Q: A tryptophan sits on a loop in the site to be covered on this target, a PD(D/E)XK endonuclease domain-containing protein from Acidobacteriota.

The target sequence is: MTNEGRDIKNHKKRGEWAELQFMARAAEHGLNVARPWGDSQRYDVGIEYKGRLLRVQVKCTIHKHPDGLAYVSTTRGHNGCGHYTRAQIDFLAVYIAPEDIWYIFPSSVSTTLQWSVYLRPHWKGHKYERYREAWHLLRGKKRRARDASAP

The starting minibinder, 93 residues long, is: GLSKSQKKLLKELRKILEEMVELIKKGKKISLKTKPFKEYERVLKKIKDPDIKERLEVLGGYFLHLAEVYKDRKLRVKLGRKAVREVFKSILS

In silico complex, binder last:
């Protein structure tokens, strides 16, 4: 099955598209979205909730691991030069475009991802499963609500 | 872009990746501290085309994850060789 919006091959356009997707999804989750002014900032999107502004870096991957089950996303900074520090961002959001799945990493975790991250979205035992669709972390919660279906 | 200098860098990067396959074949794992991986990173910084650079960064990541995900040495060698072959065919075609 082909998803034309999720099959963008140009690196720059794919990054821009993923930022739009992140902002839309964050808004659906009740988060206020903001863009940093200018081009000197190290993060892509600001997330505001109840007076707290969080700095989010967005990454997108279309790159399937040779095993056919997982995806690999780079976690390096712009042009592959260095790693993001906890002083520069609060969260790293990684989009698996072909699957339409987000991983939301707090900076305490993302700073341990030194080149790339291996993501297995269809295995509940995956090392990073707790960060899969973890939008609640952007509201300062450690536990998920019991799914969107819970009253 | 296919400038002569960039083509030379691509050939160098492929040679380094094949050296990493040989380490895997000998039972060694690839990490950020592995000499061929450090050299891969240093040479990769010289690639100017951002799409090619991204694909080669992802390929480096594949090598880092092979030992983490797969215990079977022969499978790791096979997958590493396949990934190198496919990426370079795509870049050079």
């Amino acid at each position: 099955m082909t998803n034309e919006g999720r099959d963008i091959k140009n690196h720059k356009k794919r990054g821009e598209w993923a930022e739009l997707q992140f902002m839309a999804r964050a808004a659906e989750h009740g988060l206020n979205v903001a863009r940093p002014w200018g081009d000197s900032q190290r993060y892509d999107v600001g997330i505001e909730y109840k007076g707290r502004l969080l700095r989010v870096q967005v990454k997108c991957t279309i790159h399937k691991h040779p095993d056919g089950l997982a995806y690999v996303s780079t976690t390096r900074g712009h042009n592959g030069c260095g790693h993001y520090t906890r002083a520069q961002i609060d969260f790293l959001a990684v989009y698996i475009a072909p699957e339409d799945i987000w991983y939301i990493f707090p900076s305490s975790v993302s700073t341990t991802l030194q080149w790339s991250v291996y993501l297995r979205p269809h295995w509940k035992g995956h090392k990073y499963e707790r960060y899969r669709e973890a939008w609640h972390l952007l509201r300062g919660k450690k536990r998920r609500a019991r799914d969107a279906s819970a009253p | 872009g296919l400038s002569k200098s960039q083509k030379k860098l691509l050939k160098e990067l492929r040679k380094i990746l094949e050296e990493m396959v040989e380490l895997i074949k000998k039972g060694k794992k690839i990490s950020l501290k592995t000499k061929p991986f450090k050299e891969y990173e240093r040479v990769l910084k010289k690639i100017k085309d951002p799409d090619i650079k991204e694909r080669l960064e992802v390929l480096g990541g594949y090598f880092l994850h092979l030992a983490e995900v797969y215990k079977d040495r022969k499978l790791r060698v096979k997958l590493g060789r396949k990934a190198v072959r496919e990426v370079f065919k795509s870049i050079l075609s």

How do the two meet?

A: That tryptophan, target W115, is surrounded by binder L32, F37, E41, L44, E57 and L64. The binder's helix 3 runs across target H63, V72 and Y118, while helix 4 reaches target P66. These structures and every outcome that follows are computed, and none comes from a measurement.

Q: What does the binder substitution E41Q do?

A: It gives a large predicted gain and is kept. On helix 2, E41 forms a salt bridge with target R76 and rests against W115. Glutamine keeps the tryptophan contact without the bridge, and binder R55 now meets target H63. A neutral amide may suit the edge of the indole better than a charge does.

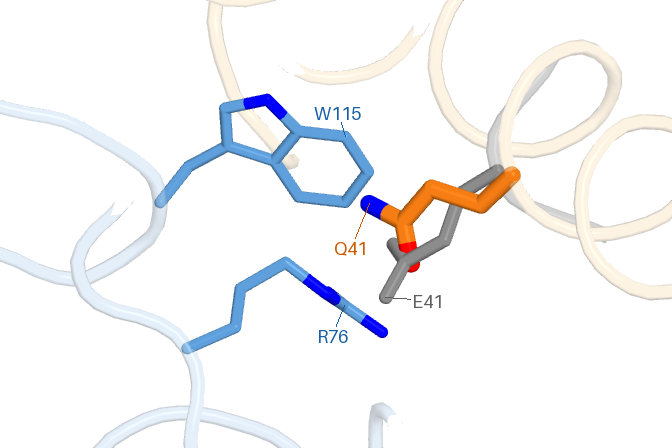
E41Q beside target R76 and W115, with the old side chain gray, the new one orange and target residues blue. Each close-up shows one of several predicted models, with close polar atoms joined by dashes; the text goes by what most predictions agree on, which may be fewer bonds.

Q: What about L32H with F37L?

A: The pair underperforms badly in silico and is dropped. Loop residue L32 lies against target Q114 and W115, and F37 on helix 2 also touches W115. The variant has no reliable placement. A more polar residue and a smaller one may loosen the tryptophan's enclosure, but their effects cannot be separated.

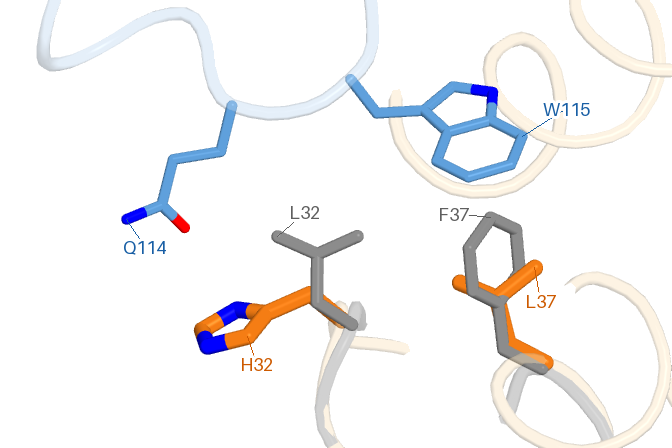
L32H and F37L overlaid on the earlier pose, near target Q114 and W115.

Q: And H65K together with Y70F?

A: A large predicted loss, so neither stays. Binder H65, on helix 3, contacts target V72, V117 and Y118 and hydrogen-bonds to S116. Binder Y70, in the following loop, hydrogen-bonds to target D67, which phenylalanine's side chain cannot do. The variant's position is uncertain, and either substitution could be responsible.

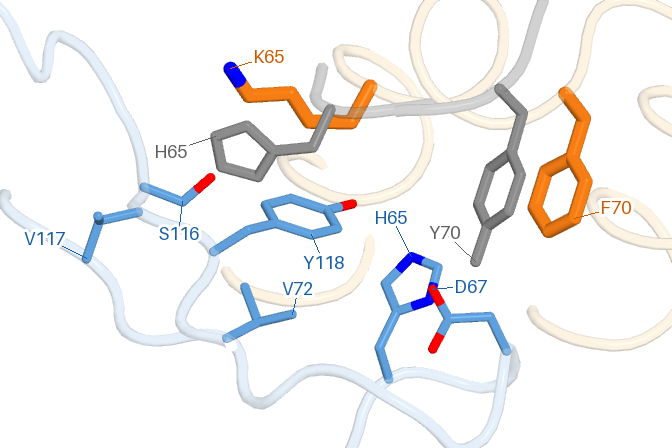
Binder H65K and Y70F with target D67, V72, S116 and Y118.

Q: How does K82H fare?

A: It underperforms the best design so far by a wide margin in silico. From helix 4, K82 lies along target P66 and hydrogen-bonds to its backbone. Histidine only grazes the proline, probably because it lacks lysine's flexible reach, so K82 stays.

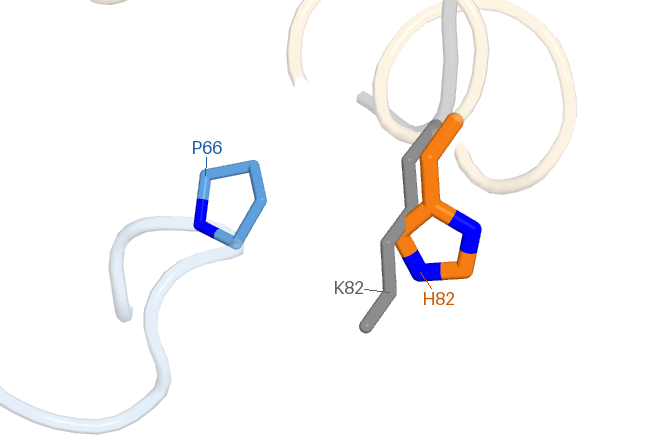
K82H next to target P66.

Q: What happens with H65A and S93Q?

A: This pair outperforms in silico, and both are carried forward. Alanine gives up the hydrogen bond to target S116 and keeps only the Y118 contact. Meanwhile binder Y62 gains contacts with target K64 and H65, and binder L79 with target D67. Terminal residue 93 has no lasting contact in either form. A small residue at 65 may let the helix settle differently, though the trial does not isolate it.

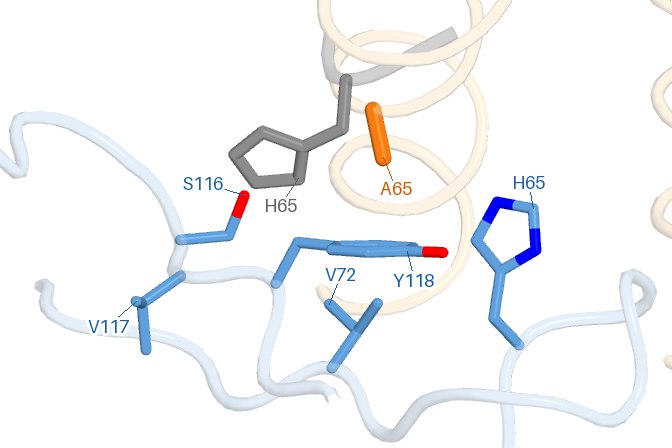
Binder H65A with target V72, S116, V117 and Y118.

Q: What comes of V69Y with L75I?

A: A predicted gain, and both join the best design so far. At the end of helix 3, V69 touches target Y118, while the larger tyrosine reaches H126 as well. Position 75, on helix 4, makes no steady contact before or after. Broader aromatic packing is a plausible cause, but L75I could contribute through the binder's fold.

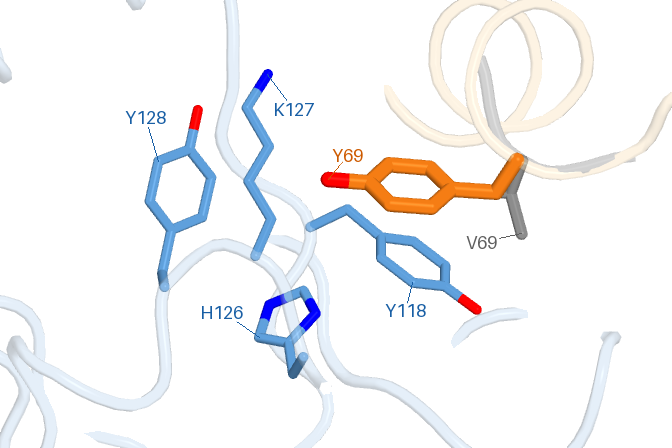
V69Y among target Y118, H126, K127 and Y128.

Q: And Y70V with E86R?

A: Together they bring a large predicted loss and are discarded. Valine cannot supply Y70's hydrogen bond to target D67, and arginine reverses the charge of E86, a helix 4 residue that merely brushes target P66. No dependable pose emerges to show which matters.

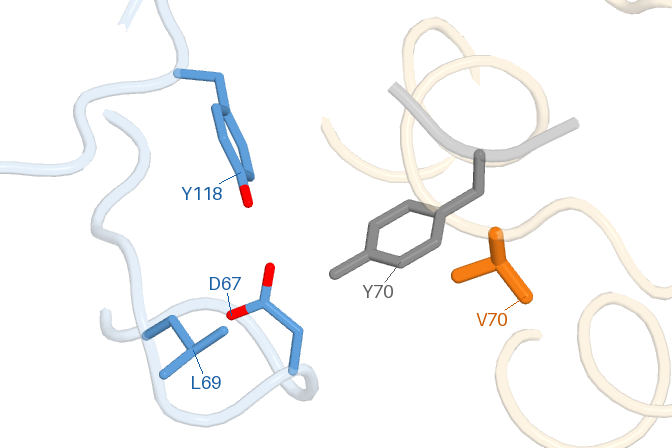
Y70V near target D67, L69 and Y118.

Q: What does E86L do alone?

A: It underperforms heavily in silico, so E86 stays. The binder adopts a different pose, with the leucine faintly touching target G51 and R52. The glutamate's marginal contact with target P66 does not explain so large an effect.

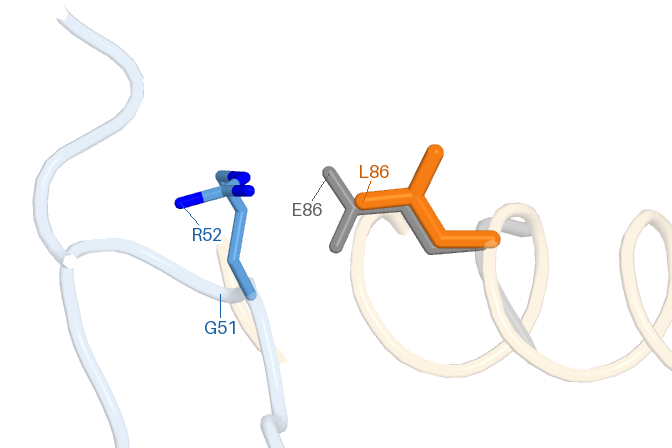
E86L near target G51 and R52, with the binders superimposed.

Q: How about G61K?

A: The predicted loss is large, and glycine is retained. G61, on helix 3, sits just within reach of target V72, W115 and S116. With lysine the binder cannot be placed with confidence, which suggests there is no room for a long, charged side chain.

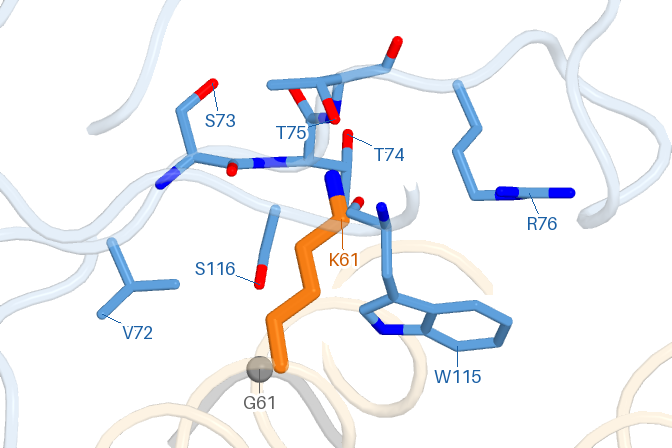
G61K overlaid on the earlier pose, near target V72, T74, W115 and S116.

Q: What follows from Y62F and L64A?

A: This variant underperforms sharply in silico and is set aside. On helix 3, Y62 lies across target K64, H65, P66 and V72, hydrogen-bonding to the K64 backbone, while L64 covers target W115. Afterwards the binder sits elsewhere, with F62 against target N32 and E48, and A64 against R35. Losing the hydroxyl, the leucine's bulk or both may unseat it.

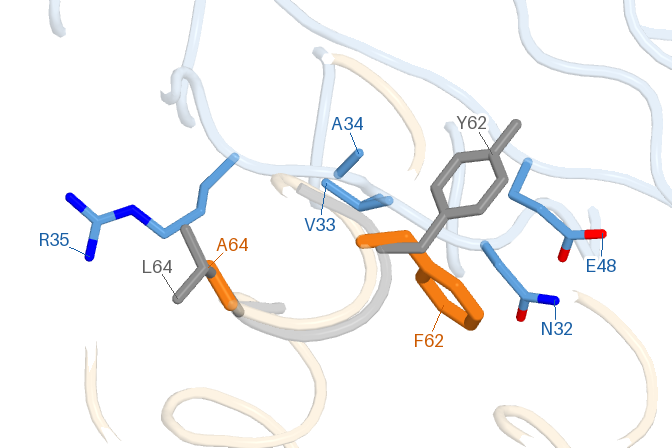
Y62F and L64A near target N32, R35 and E48, with the binders superimposed.

Q: And F37Y with A83S?

A: A large predicted loss rules out the pair. F37 contacts target W115, and A83 on helix 4 contacts target P66. Each substitution adds a hydroxyl to a nonpolar contact, where it might crowd its neighbors or lack a partner. The variant has no trustworthy pose to check that against.

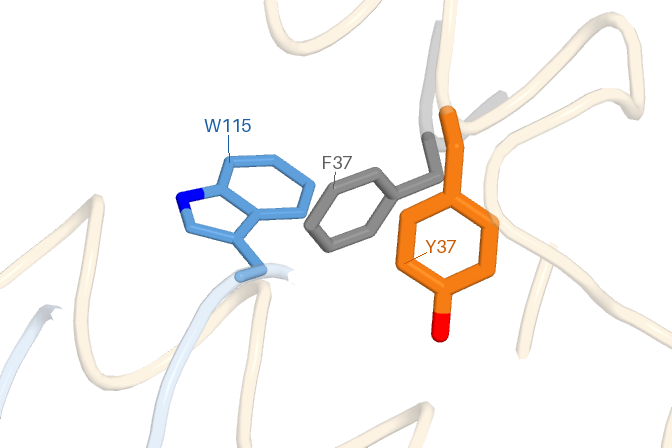
F37Y beside target W115.

Q: What is the effect of E68D?

A: Aspartate underperforms greatly in silico and is not kept. E68, on helix 3, forms a salt bridge with target K127, whereas the shorter side chain holds no steady contact. Binder E57 gains a bridge to target R76. Shorter reach could account for the lost contact, but need not be what causes the drop.

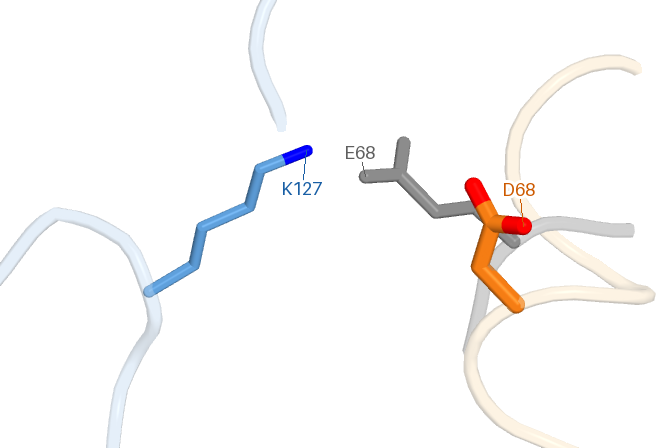
E68D with target K127.

Q: How do L66Q and Y69R fare?

A: They produce a large predicted loss, and both are dropped. On helix 3, glutamine loses L66's faint touch on target H65, while arginine keeps target Y118 but loses H126. Binder Y62 also loses its packing with target K64 and its backbone hydrogen bond to H65. That disturbance may matter, though it cannot be assigned to either substitution.

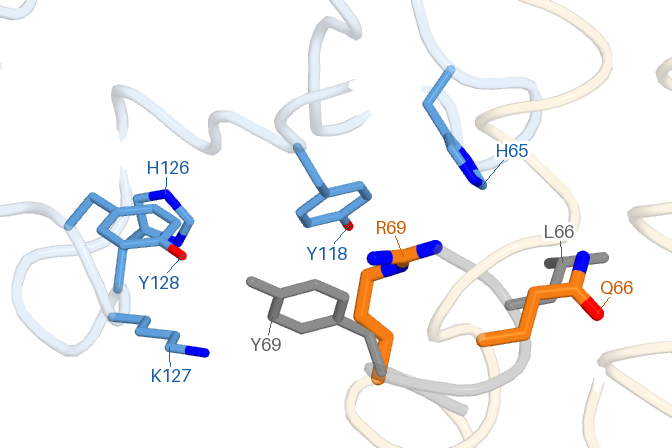
L66Q and Y69R with target H65, Y118 and H126.

Q: What about L32V with E54V?

A: In silico the pair underperforms severely, so it goes no further. E54, on helix 3, forms a salt bridge with target R14 and lies against H11 and H63. The variant shifts pose, leaving V54 skimming target S40 and R55, and V32 without the leucine's contacts to Q114 and W115. Lost charge pairing and lost reach are both plausible causes.

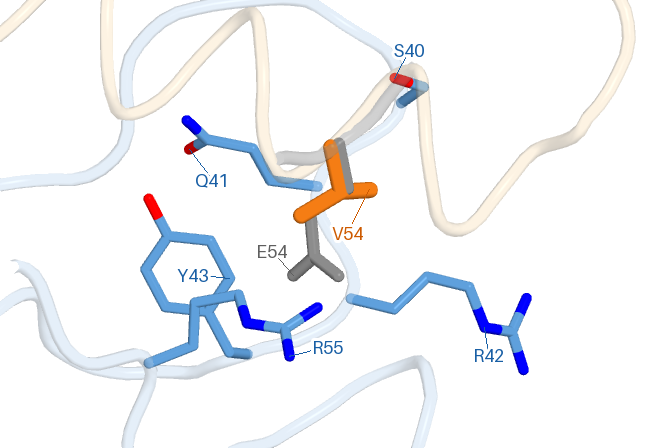
E54V near target S40 and R55, with the binders superimposed.

Q: And E68P?

A: The prediction is essentially unchanged, and E68 remains. Proline also gives up the salt bridge to target K127, while binder R55 gains a hydrogen bond to target H63. The bridge therefore looks dispensable, and its loss alone cannot explain the E68D result.

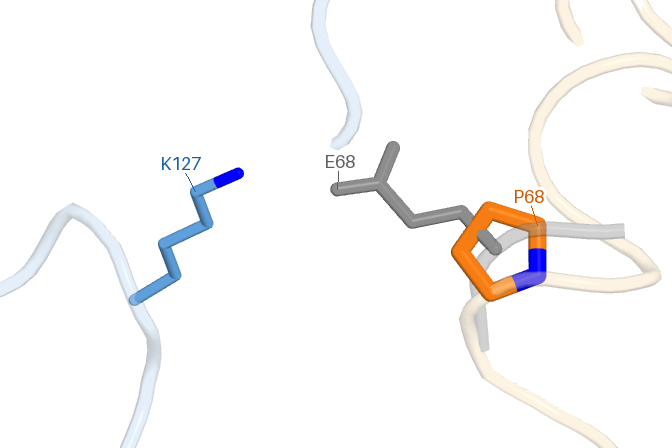
E68P with target K127.

Q: What does Y69N do?

A: It comes out about level in silico, so Y69 stays. Asparagine touches target Y118 but not H126, and binder E57 gains a salt bridge to target R76. Neither an aromatic ring nor the H126 contact seems required here, which tempers the packing explanation for V69Y with L75I.

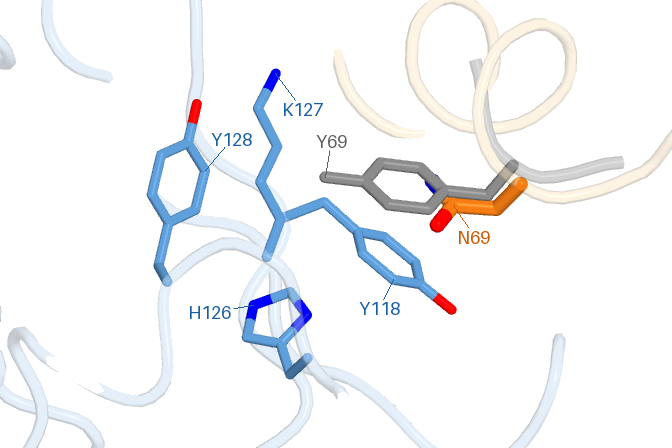
Y69N among target Y118, H126, K127 and Y128.

Q: How does L32Y compare?

A: There is no appreciable predicted gain or loss, and leucine is retained. Tyrosine meets the same target residues, Q114 and W115, and binder L66 now rests against target H65. This loop position apparently has room for a ring that preserves the packing.

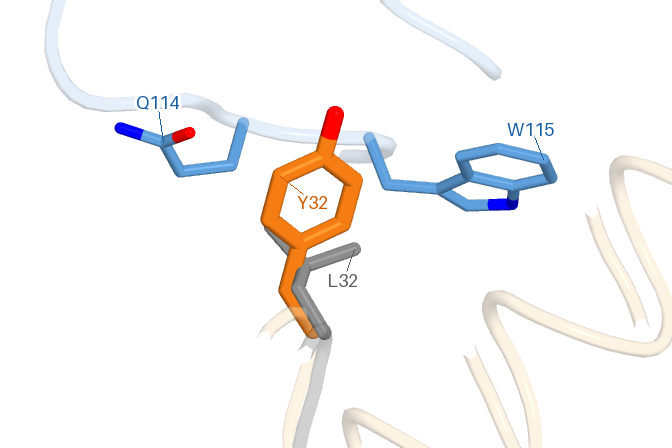
L32Y beside target Q114 and W115.

Q: And R55M?

A: Methionine brings a large predicted loss and is rejected. R55, on helix 3, lies against target H63, which methionine scarcely reaches. Binder Y62 also loses its hydrogen bonds to target K64 and H65, along with its K64 packing. Arginine may help hold the helix in register with this target loop.

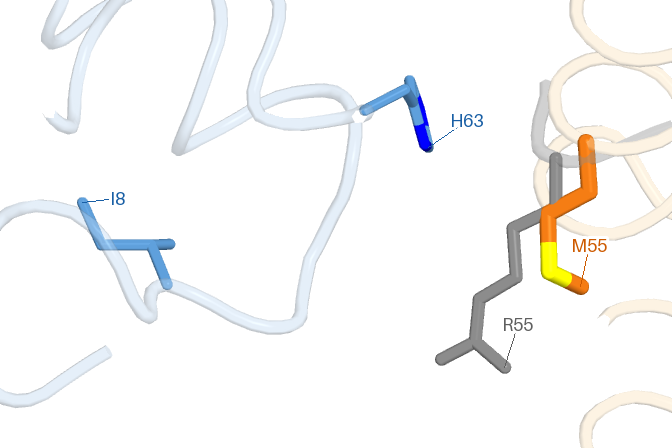
Binder R55M with target I8 and H63.

Q: Which design comes out best overall?

A: The one carrying E41Q, H65A, V69Y, L75I and S93Q. It far outperforms the starting design in silico, and its interface is predicted with confidence.

Its sequence is: GLSKSQKKLLKELRKILEEMVELIKKGKKISLKTKPFKEYQRVLKKIKDPDIKERLEVLGGYFLALAEYYKDRKIRVKLGRKAVREVFKSILQ

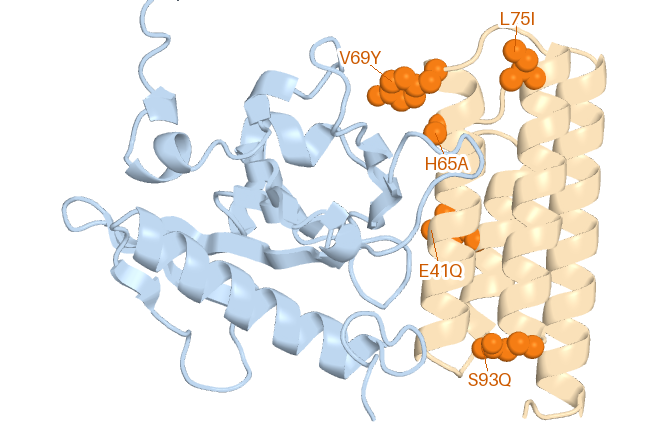
The whole final complex, with the target pale blue, the binder pale orange and side chains that differ from the start as orange spheres.

Q: What does this target want from a binder?

A: The predictions favor a largely nonpolar enclosure for target W115, built from binder F37, L44, L64 and leucine or tyrosine at 32, with glutamine preferred to glutamate at 41. Where helix 3 crosses the target's strands, they favor glycine over lysine at 61. The best design also has a small alanine at 65, while tyrosine and asparagine serve about equally at 69, against target Y118.

Along the target loop from H63 to D67, the favored side chains combine reach with polar ends: arginine at binder 55, tyrosine at 62 and 70, and lysine at 82. Binder V58, L79 and A83 add nonpolar packing, and E54 pairs with target R14 nearby. Of these, only R55 and K82 are supported by single substitutions, and the rest by paired substitutions or modelled contacts.

The predictions argue against leucine at 86 and aspartate at 68, for reasons the contacts leave open. More broadly, they favor avoiding a long side chain at 61, thinner packing around target W115, and substitutions that loosen the modelled hold on the loop around target P66.